Researcher: A phenylalanine near the start of the target chain sits at the heart of this site. The target is a ParB N-terminal domain-containing protein: MTETVHRIFAPPAEAAGDLEQANTDAVRSQVRYLVAVRPIEFFRQSEIIDPAHVQELANRISALGLWTSALPVEAGSGYVMDGNHRLAAARLLGLRRLPCIPLQYGDKRIDVRCWASGRGYSYSELMGFVESEELLPYKTTRHAFMPNLPETEISVGLLR

The starting design is a 64-residue minibinder: MSIYISPFTKDGKTYSKLSGENADLYFRVEGNRLVEVDPENFDATGPSMSKDDALRKALELLSQ

Co-folded model of the target and the binder:
């Protein structure tokens, strides 16, 4: 990874007054997404998860001691767009808060496709999932974010 | 009890702003460290801390 691990705290590149700056995903990520640290009760699991994978992930997070990604969520509901296994792992570890990226469906930066078929989902289908309160089957939606979501480097101890 | 991390621009200077329900903290970024400053004075001398320490401070002071 050539990107800095602390970019969620970096100011936007345009604040430096230099129009010739590199147009990289790392720079664009720093200026394009807001990050919040929210209580874990805010987050709502959206899809069925694999418990064995959750345990493996919890072990890796605990061994590393760092939380490395903010979870993209639907801002009004806490519906987890991506990272359901990470949410479950955080709960298994007893974490009280998590970093997230609040977003709204309809945002041009988000592309959502069916894992099985590759077809896109309409806005109304996505909001139907958000409103349903039923868990979707494992690997139902595949979210892609452009620019890439920022990475974090937050000590797990701060999230307890 | 949420902490929001966002840029804040005043007089052509951009701070890292950590916002809570009751108050905000403002930092000038210097490499891998943050210098806490008053949003009226970007270049002020202030406490230098790691990014983890800045978040810890925000969680302690700005969360209920």
């Amino acid at each position: 990874m050539t990107e800095t691990v602390h970019r969620i705290f970096a100011p936007p590149a345009e604040a430096a007054g230099d129009l010739e700056q590199a147009n990289t995903d790392a720079v664009r990520s720093q200026v394009r997404y807001l990050v919040a640290v929210r209580p874990i009760e805010f987050f709502r699991q959206s899809e069925i998860i694999d418990p064995a994978h959750v345990q493996e992930l919890a072990n890796r997070i605990s061994a590393l001691g760092l939380w490395t990604s903010a979870l993209p969520v639907e801002a009004g509901s806490g519906y987890v767009m991506d990272g359901n296994h990470r949410l479950a792992a955080a709960r298994l570890l007893g974490l009280r808060r998590l970093p997230c990226i609040p977003l709204q469906y309809g945002d041009k930066r988000i592309d959502v496709r069916c894992w099985a078929s590759g077809r896109g989902y309409s806005y109304s289908e996505l909001m139907g999932f958000v409103e349903s309160e039923e868990l979707l089957p494992y690997k139902t939606t595949r979210h892609a974010f452009m620019p890439n979501l920022p990475e974090t480097e937050i000590s797990v101890g701060l999230l307890r | 009890m949420s902490i929001y991390i966002s840029p804040f621009t005043k007089d052509g200077k951009t701070y890292s702003k950590l916002s809570g329900e009751n108050a905000d903290l403002y930092f000038r970024v210097e490499g891998n460290r943050l210098v806490e400053v008053d949003p009226e004075n970007f270049d002020a001398t202030g406490p230098s801390m790691s990014k983890d320490d800045a978040l810890r401070k925000a969680l302690e002071l700005l969360s209920q």

How do they meet?

Modeller: That phenylalanine, F9, touches binder I5, S16, L18, L34 and K51. The binder's first strand pairs with the backbone of target V35 and V37, while its helix lies against target I154, L158 and R97. All structures and outcomes here are computed predictions of the interface, not measurements. Each mutant is compared with the baseline, the best design so far.

Researcher: What does I3V do?

Modeller: Predicted affinity rises, and this mutant becomes the baseline. Either residue makes the same backbone hydrogen bond from the first strand to target V37. Elsewhere, binder P7, K51 and L59 gain contacts with target P11, V5 and V37 respectively, while binder V29 leaves P11. The smaller side chain may let the binder settle more closely.

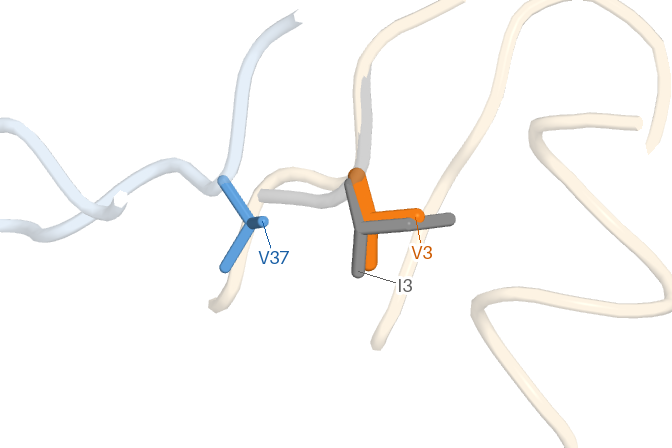
I3V is shown by target V37, with the old side chain gray, the new one orange and the target blue. Each close-up shows one of several predicted models, with close polar atoms joined by dashes; the text follows the consensus of the predictions, so the two can differ.

Researcher: And M1A+I5W+T14F?

Modeller: It is far inferior by the score, with no reliable placement on the target. In the baseline, M1 only grazes the target, T14 touches target A10, and I5 rests against target I8 and F9. Tryptophan may be too bulky within the paired strand, though its effect isn't isolated.

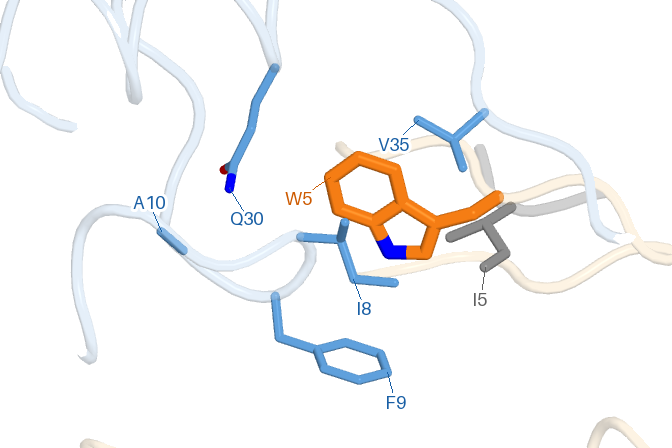
I5W is shown with target I8, F9 and V35.

Researcher: How does P7V+R56H+L59Y fare?

Modeller: Predicted affinity falls sharply. The first strand's P7 ordinarily meets target A10 and P11, while on the helix R56 meets target L158, and L59 target V37 and R97. The mutant has no dependable binding geometry, so I can't tell which contact matters most.

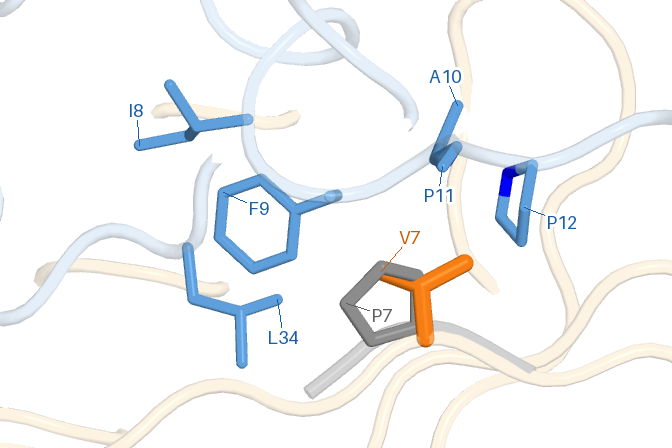
P7V is overlaid on the baseline pose near target A10 and P11.

Researcher: What about the aromatics of S2Y+D52F+L59W?

Modeller: They are computed to be very unfavorable, and the binder's position becomes uncertain. They replace S2, which hydrogen-bonds to target R38, D52, which bonds to target S155, and the leucine beside target V37. Lost polar contacts and crowding could both contribute.

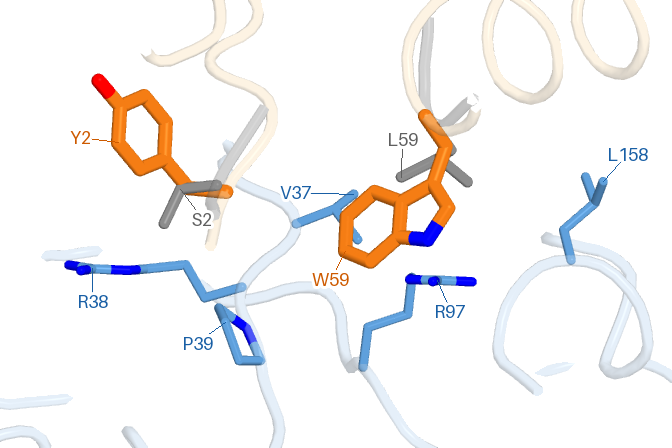
L59W and S2Y are overlaid on the baseline pose near target V37, R38 and R97.

Researcher: And V3L+T14D+D52Q?

Modeller: Predicted affinity is about unchanged, so the baseline stays. L3 keeps the backbone bond to target V37 and adds side-chain contact. Binder position 14 moves from target A10 to P11. Q52 bonds to the backbone of target E153 and S155 and touches I154 instead of L158. These exchanges may be individually harmless or may cancel.

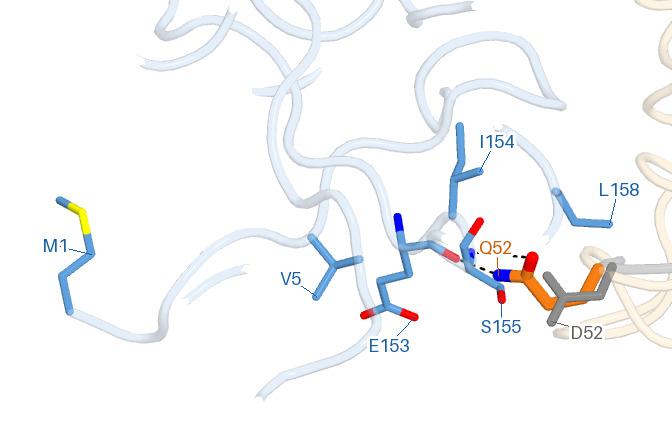
D52Q is shown with target E153, I154, S155 and L158.

Researcher: What does S2W do alone?

Modeller: It gives a poorer predicted binder. Tryptophan in this loop still lies against target R38, but the serine's hydrogen bond is gone, and binder K51 loses target V5. In this setting, the ring apparently doesn't repay those losses.

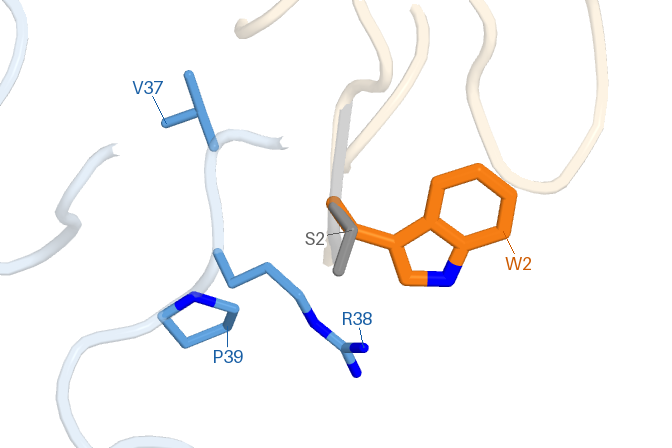
S2W is shown with target V37, R38 and P39.

Researcher: How about M1I+K51H+D52F?

Modeller: That mutant is much inferior by the score and yields no trustworthy complex. M1 has little contact to lose, but K51 spans target V5, H6 and F9, and phenylalanine cannot reproduce the bond from D52 to target S155. Both mutants containing D52F fare badly, though each carries other mutations.

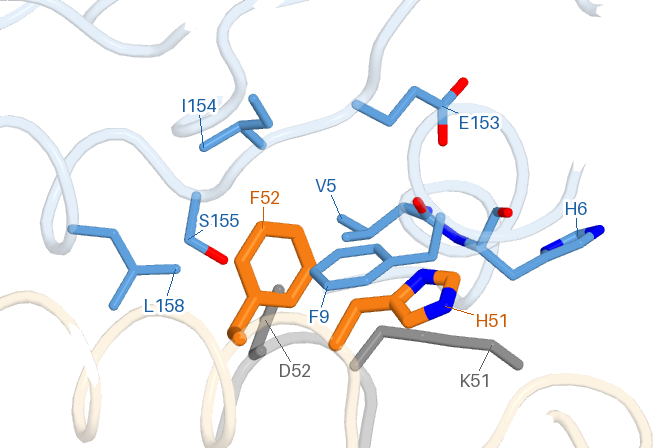
D52F and K51H are overlaid on the baseline pose near target H6, F9 and S155.

Researcher: And P7L+N32H+L59N?

Modeller: Predicted affinity falls steeply, with no clear docking arrangement. The mutations replace the proline beside target A10 and P11, a loop residue touching target E3, and the leucine against target V37. Polar asparagine seems a poor partner for that valine, but any of the three could be responsible.

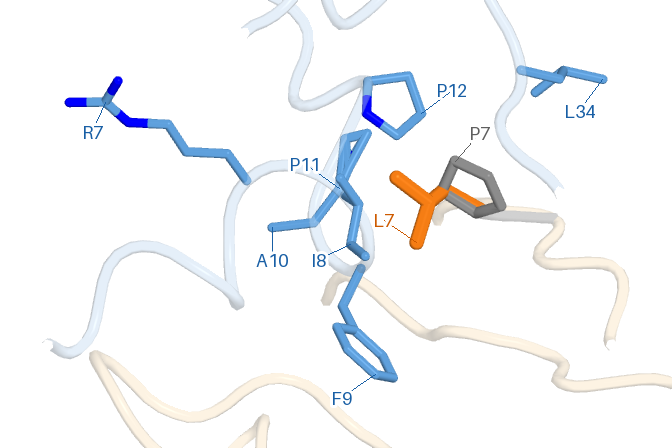
P7L is overlaid on the baseline pose near target F9, A10 and P11.

Researcher: What happens with Y4M?

Modeller: It is about level by the score and isn't kept. Methionine preserves the first strand's contact with target A36, while the hydrogen bonds from binder Y4 and S2 to target R38 disappear. That suggests covering A36 matters more here than bonding to R38.

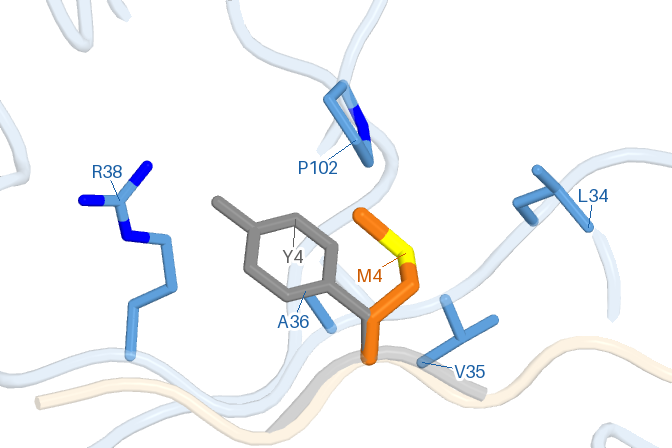
Y4M is shown with target L34, A36 and R38.

Researcher: And L55M, on the helix?

Modeller: It is computed to be unfavorable. Leucine touches target I154 and L158, whereas methionine keeps L158 but trades I154 for F9. The binder shifts, its S16 losing a hydrogen bond to the target F9 backbone and its K51 leaving target V5. Leucine's branched shape may seat the helix better than a flexible, unbranched chain.

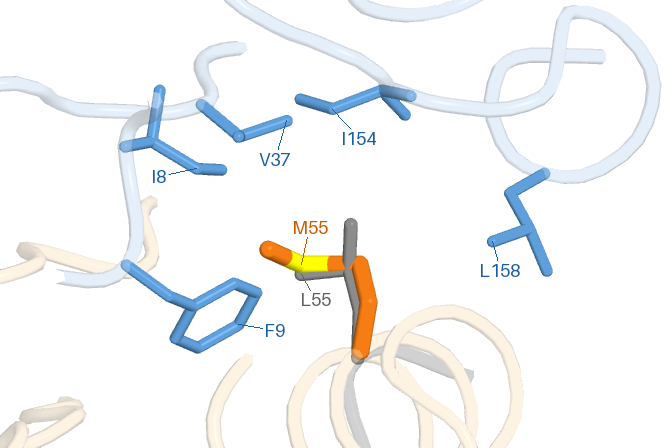
L55M is shown with target F9, I154 and L158.

Researcher: What comes of P7R+V29N+R56K?

Modeller: It is a far poorer predicted binder. Binder R7 hydrogen-bonds to the backbone of target A10 and P11, and K56 still touches target L158, but N29 loses the valine's contact with A10. The binder also moves, separating its T14 from A10 and its K51 from target V5, and breaking its S16 bond to target F9. New hydrogen bonds seem not to compensate for the disturbed fit.

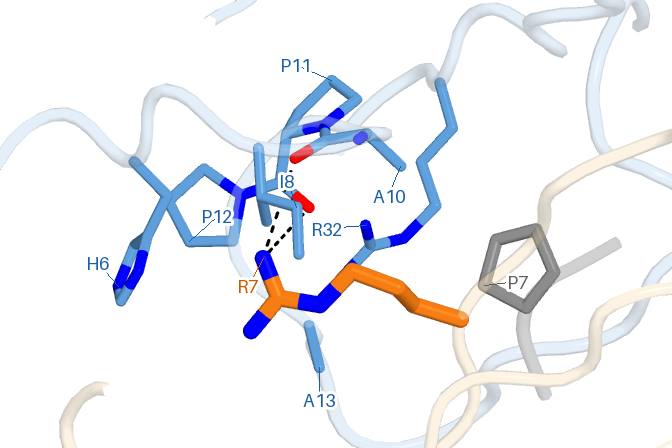
P7R is shown with target A10, P11 and P12.

Researcher: And K51T+L55Y+L59M?

Modeller: This is computed to be strongly unfavorable, leaving the binding mode unresolved. All three sit on the helix face that runs from target F9 past I154 to V37. Since even methionine at binder position 55 is unfavorable, tyrosine may fit badly too, but the causes can't be separated.

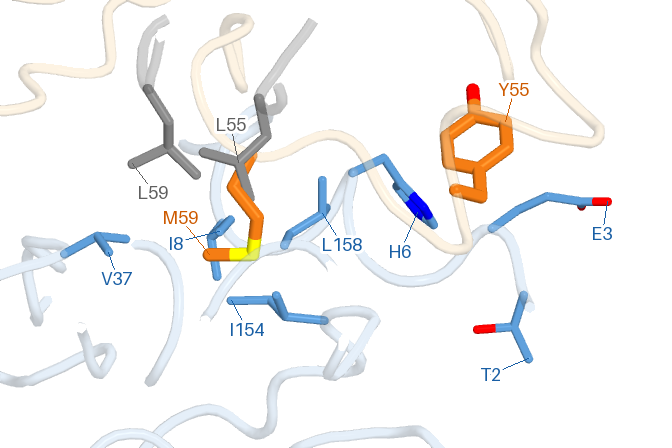
L55Y and L59M are overlaid on the baseline pose near target V37, I154 and L158.

Researcher: What does L59A do by itself?

Modeller: Predicted affinity falls a long way, and the binder can't be placed reliably. Leucine reaches target V37 and R97, and alanine's methyl group is probably too short to do so. This isolates position 59 as important and may partly explain the earlier mutants that replace it.

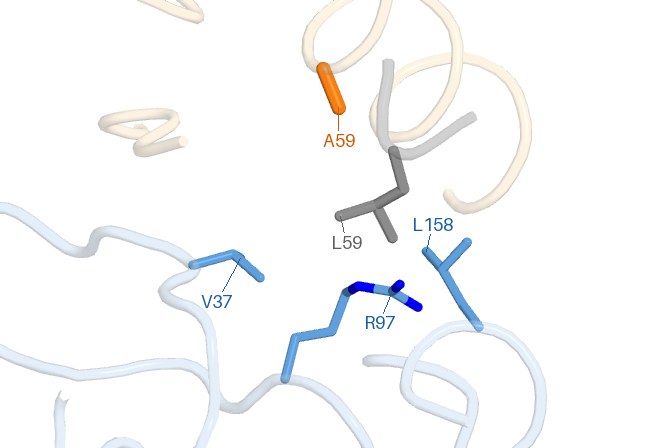
L59A is shown with target V37, R97 and L158.

Researcher: How about V3I+E36Q+R56L?

Modeller: By the score it is far inferior, with no credible bound arrangement. V3I restores the starting residue, which does allow docking, and binder E36 has no persistent target contact. That casts suspicion on R56L beside target L158, although leucine should suit such a neighbor. The contacts don't explain so large a drop.

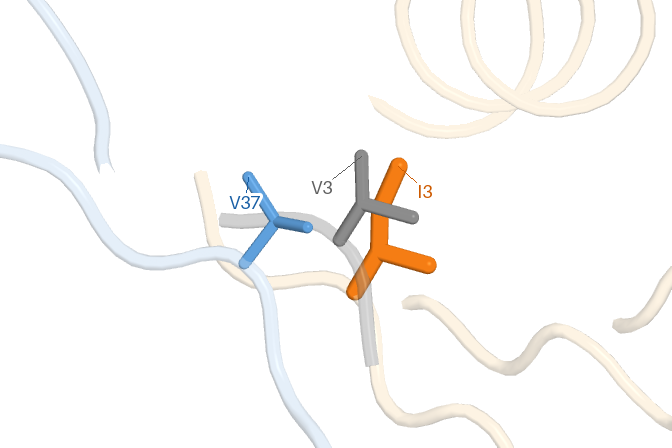
V3I is shown with target V37.

Researcher: And S2W+Y4M+K51Q?

Modeller: It is a better predicted binder and becomes the baseline. W2 lies against target R38, and M4 covers target L34 and A36, neither retaining a hydrogen bond to R38. Q51 gives up target V5, stays against F9 and hydrogen-bonds to the H6 backbone, as an amide readily can. Binder V29 now touches target V5, while G31 and N32 bond to the backbone of target V5 and T2 respectively. Alone, S2W is unfavorable and Y4M neutral, so K51Q may drive the gain, but it could equally need its partners.

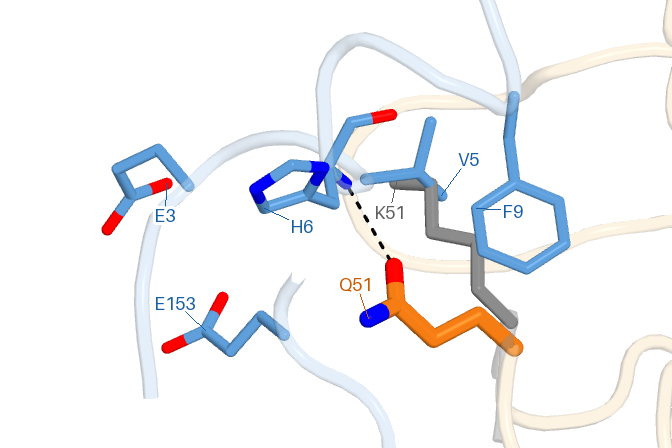
K51Q is shown with target V5, H6 and F9.

Researcher: What about V3N+P7I+T14R?

Modeller: Predicted affinity falls far below the new baseline, and no convincing complex emerges. V3 pairs with target V37, while P7 and T14 both meet target A10 and P11. Asparagine favors strands less than valine, and arginine may suit that small nonpolar patch poorly, but no mutation is isolated.

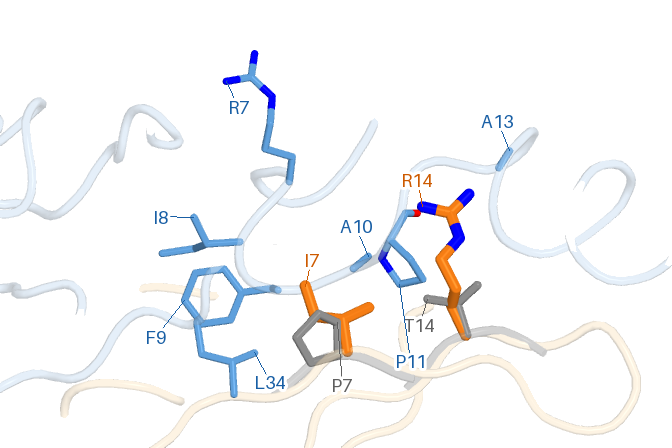
P7I and T14R are overlaid on the baseline pose near target F9, A10 and P11.

Researcher: Which design is best overall?

Modeller: The one carrying S2W+I3V+Y4M+K51Q, which is far superior to the start by the score and has a confidently predicted interface: MWVMISPFTKDGKTYSKLSGENADLYFRVEGNRLVEVDPENFDATGPSMSQDDALRKALELLSQ

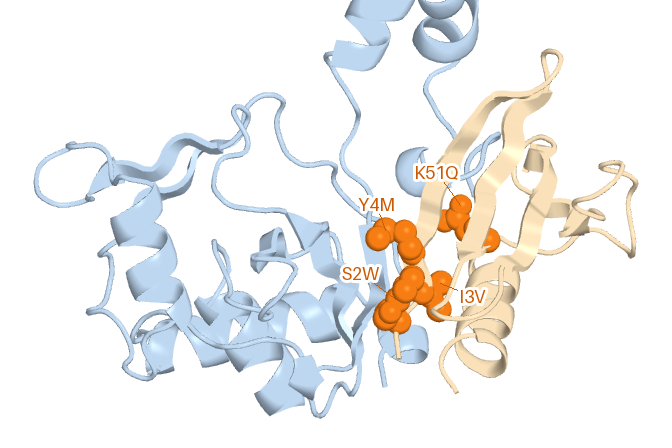
The final complex is shown with the target pale blue, the binder pale orange and side chains that differ from the start as orange spheres.

Researcher: So what does this target want from a binder?

Modeller: The predictions favor a strand pairing with target V35 and V37, with compact valine at binder position 3 and isoleucine at 5. Binder I5, P7 and L18 give target F9 nonpolar surroundings, while S16 bonds to its backbone. Position 4 accepts tyrosine or methionine over target A36. Glutamine at 51 is favored in company with W2 and M4, with the binder's G31 and N32 loop holding the target's N-terminal backbone. On the helix, the clearest preferences are leucine at 55 against target I154 and L158, and leucine at 59 against target V37 and R97. Position 52 seems to suit a hydrogen-bonding side chain facing target S155.

The predictions disfavor alanine at 59, methionine at 55 and tryptophan at 2 on its own. Replacing P7 or R56, or putting large aromatics at 5 or 52, also looks risky, though that evidence comes only from combined mutations.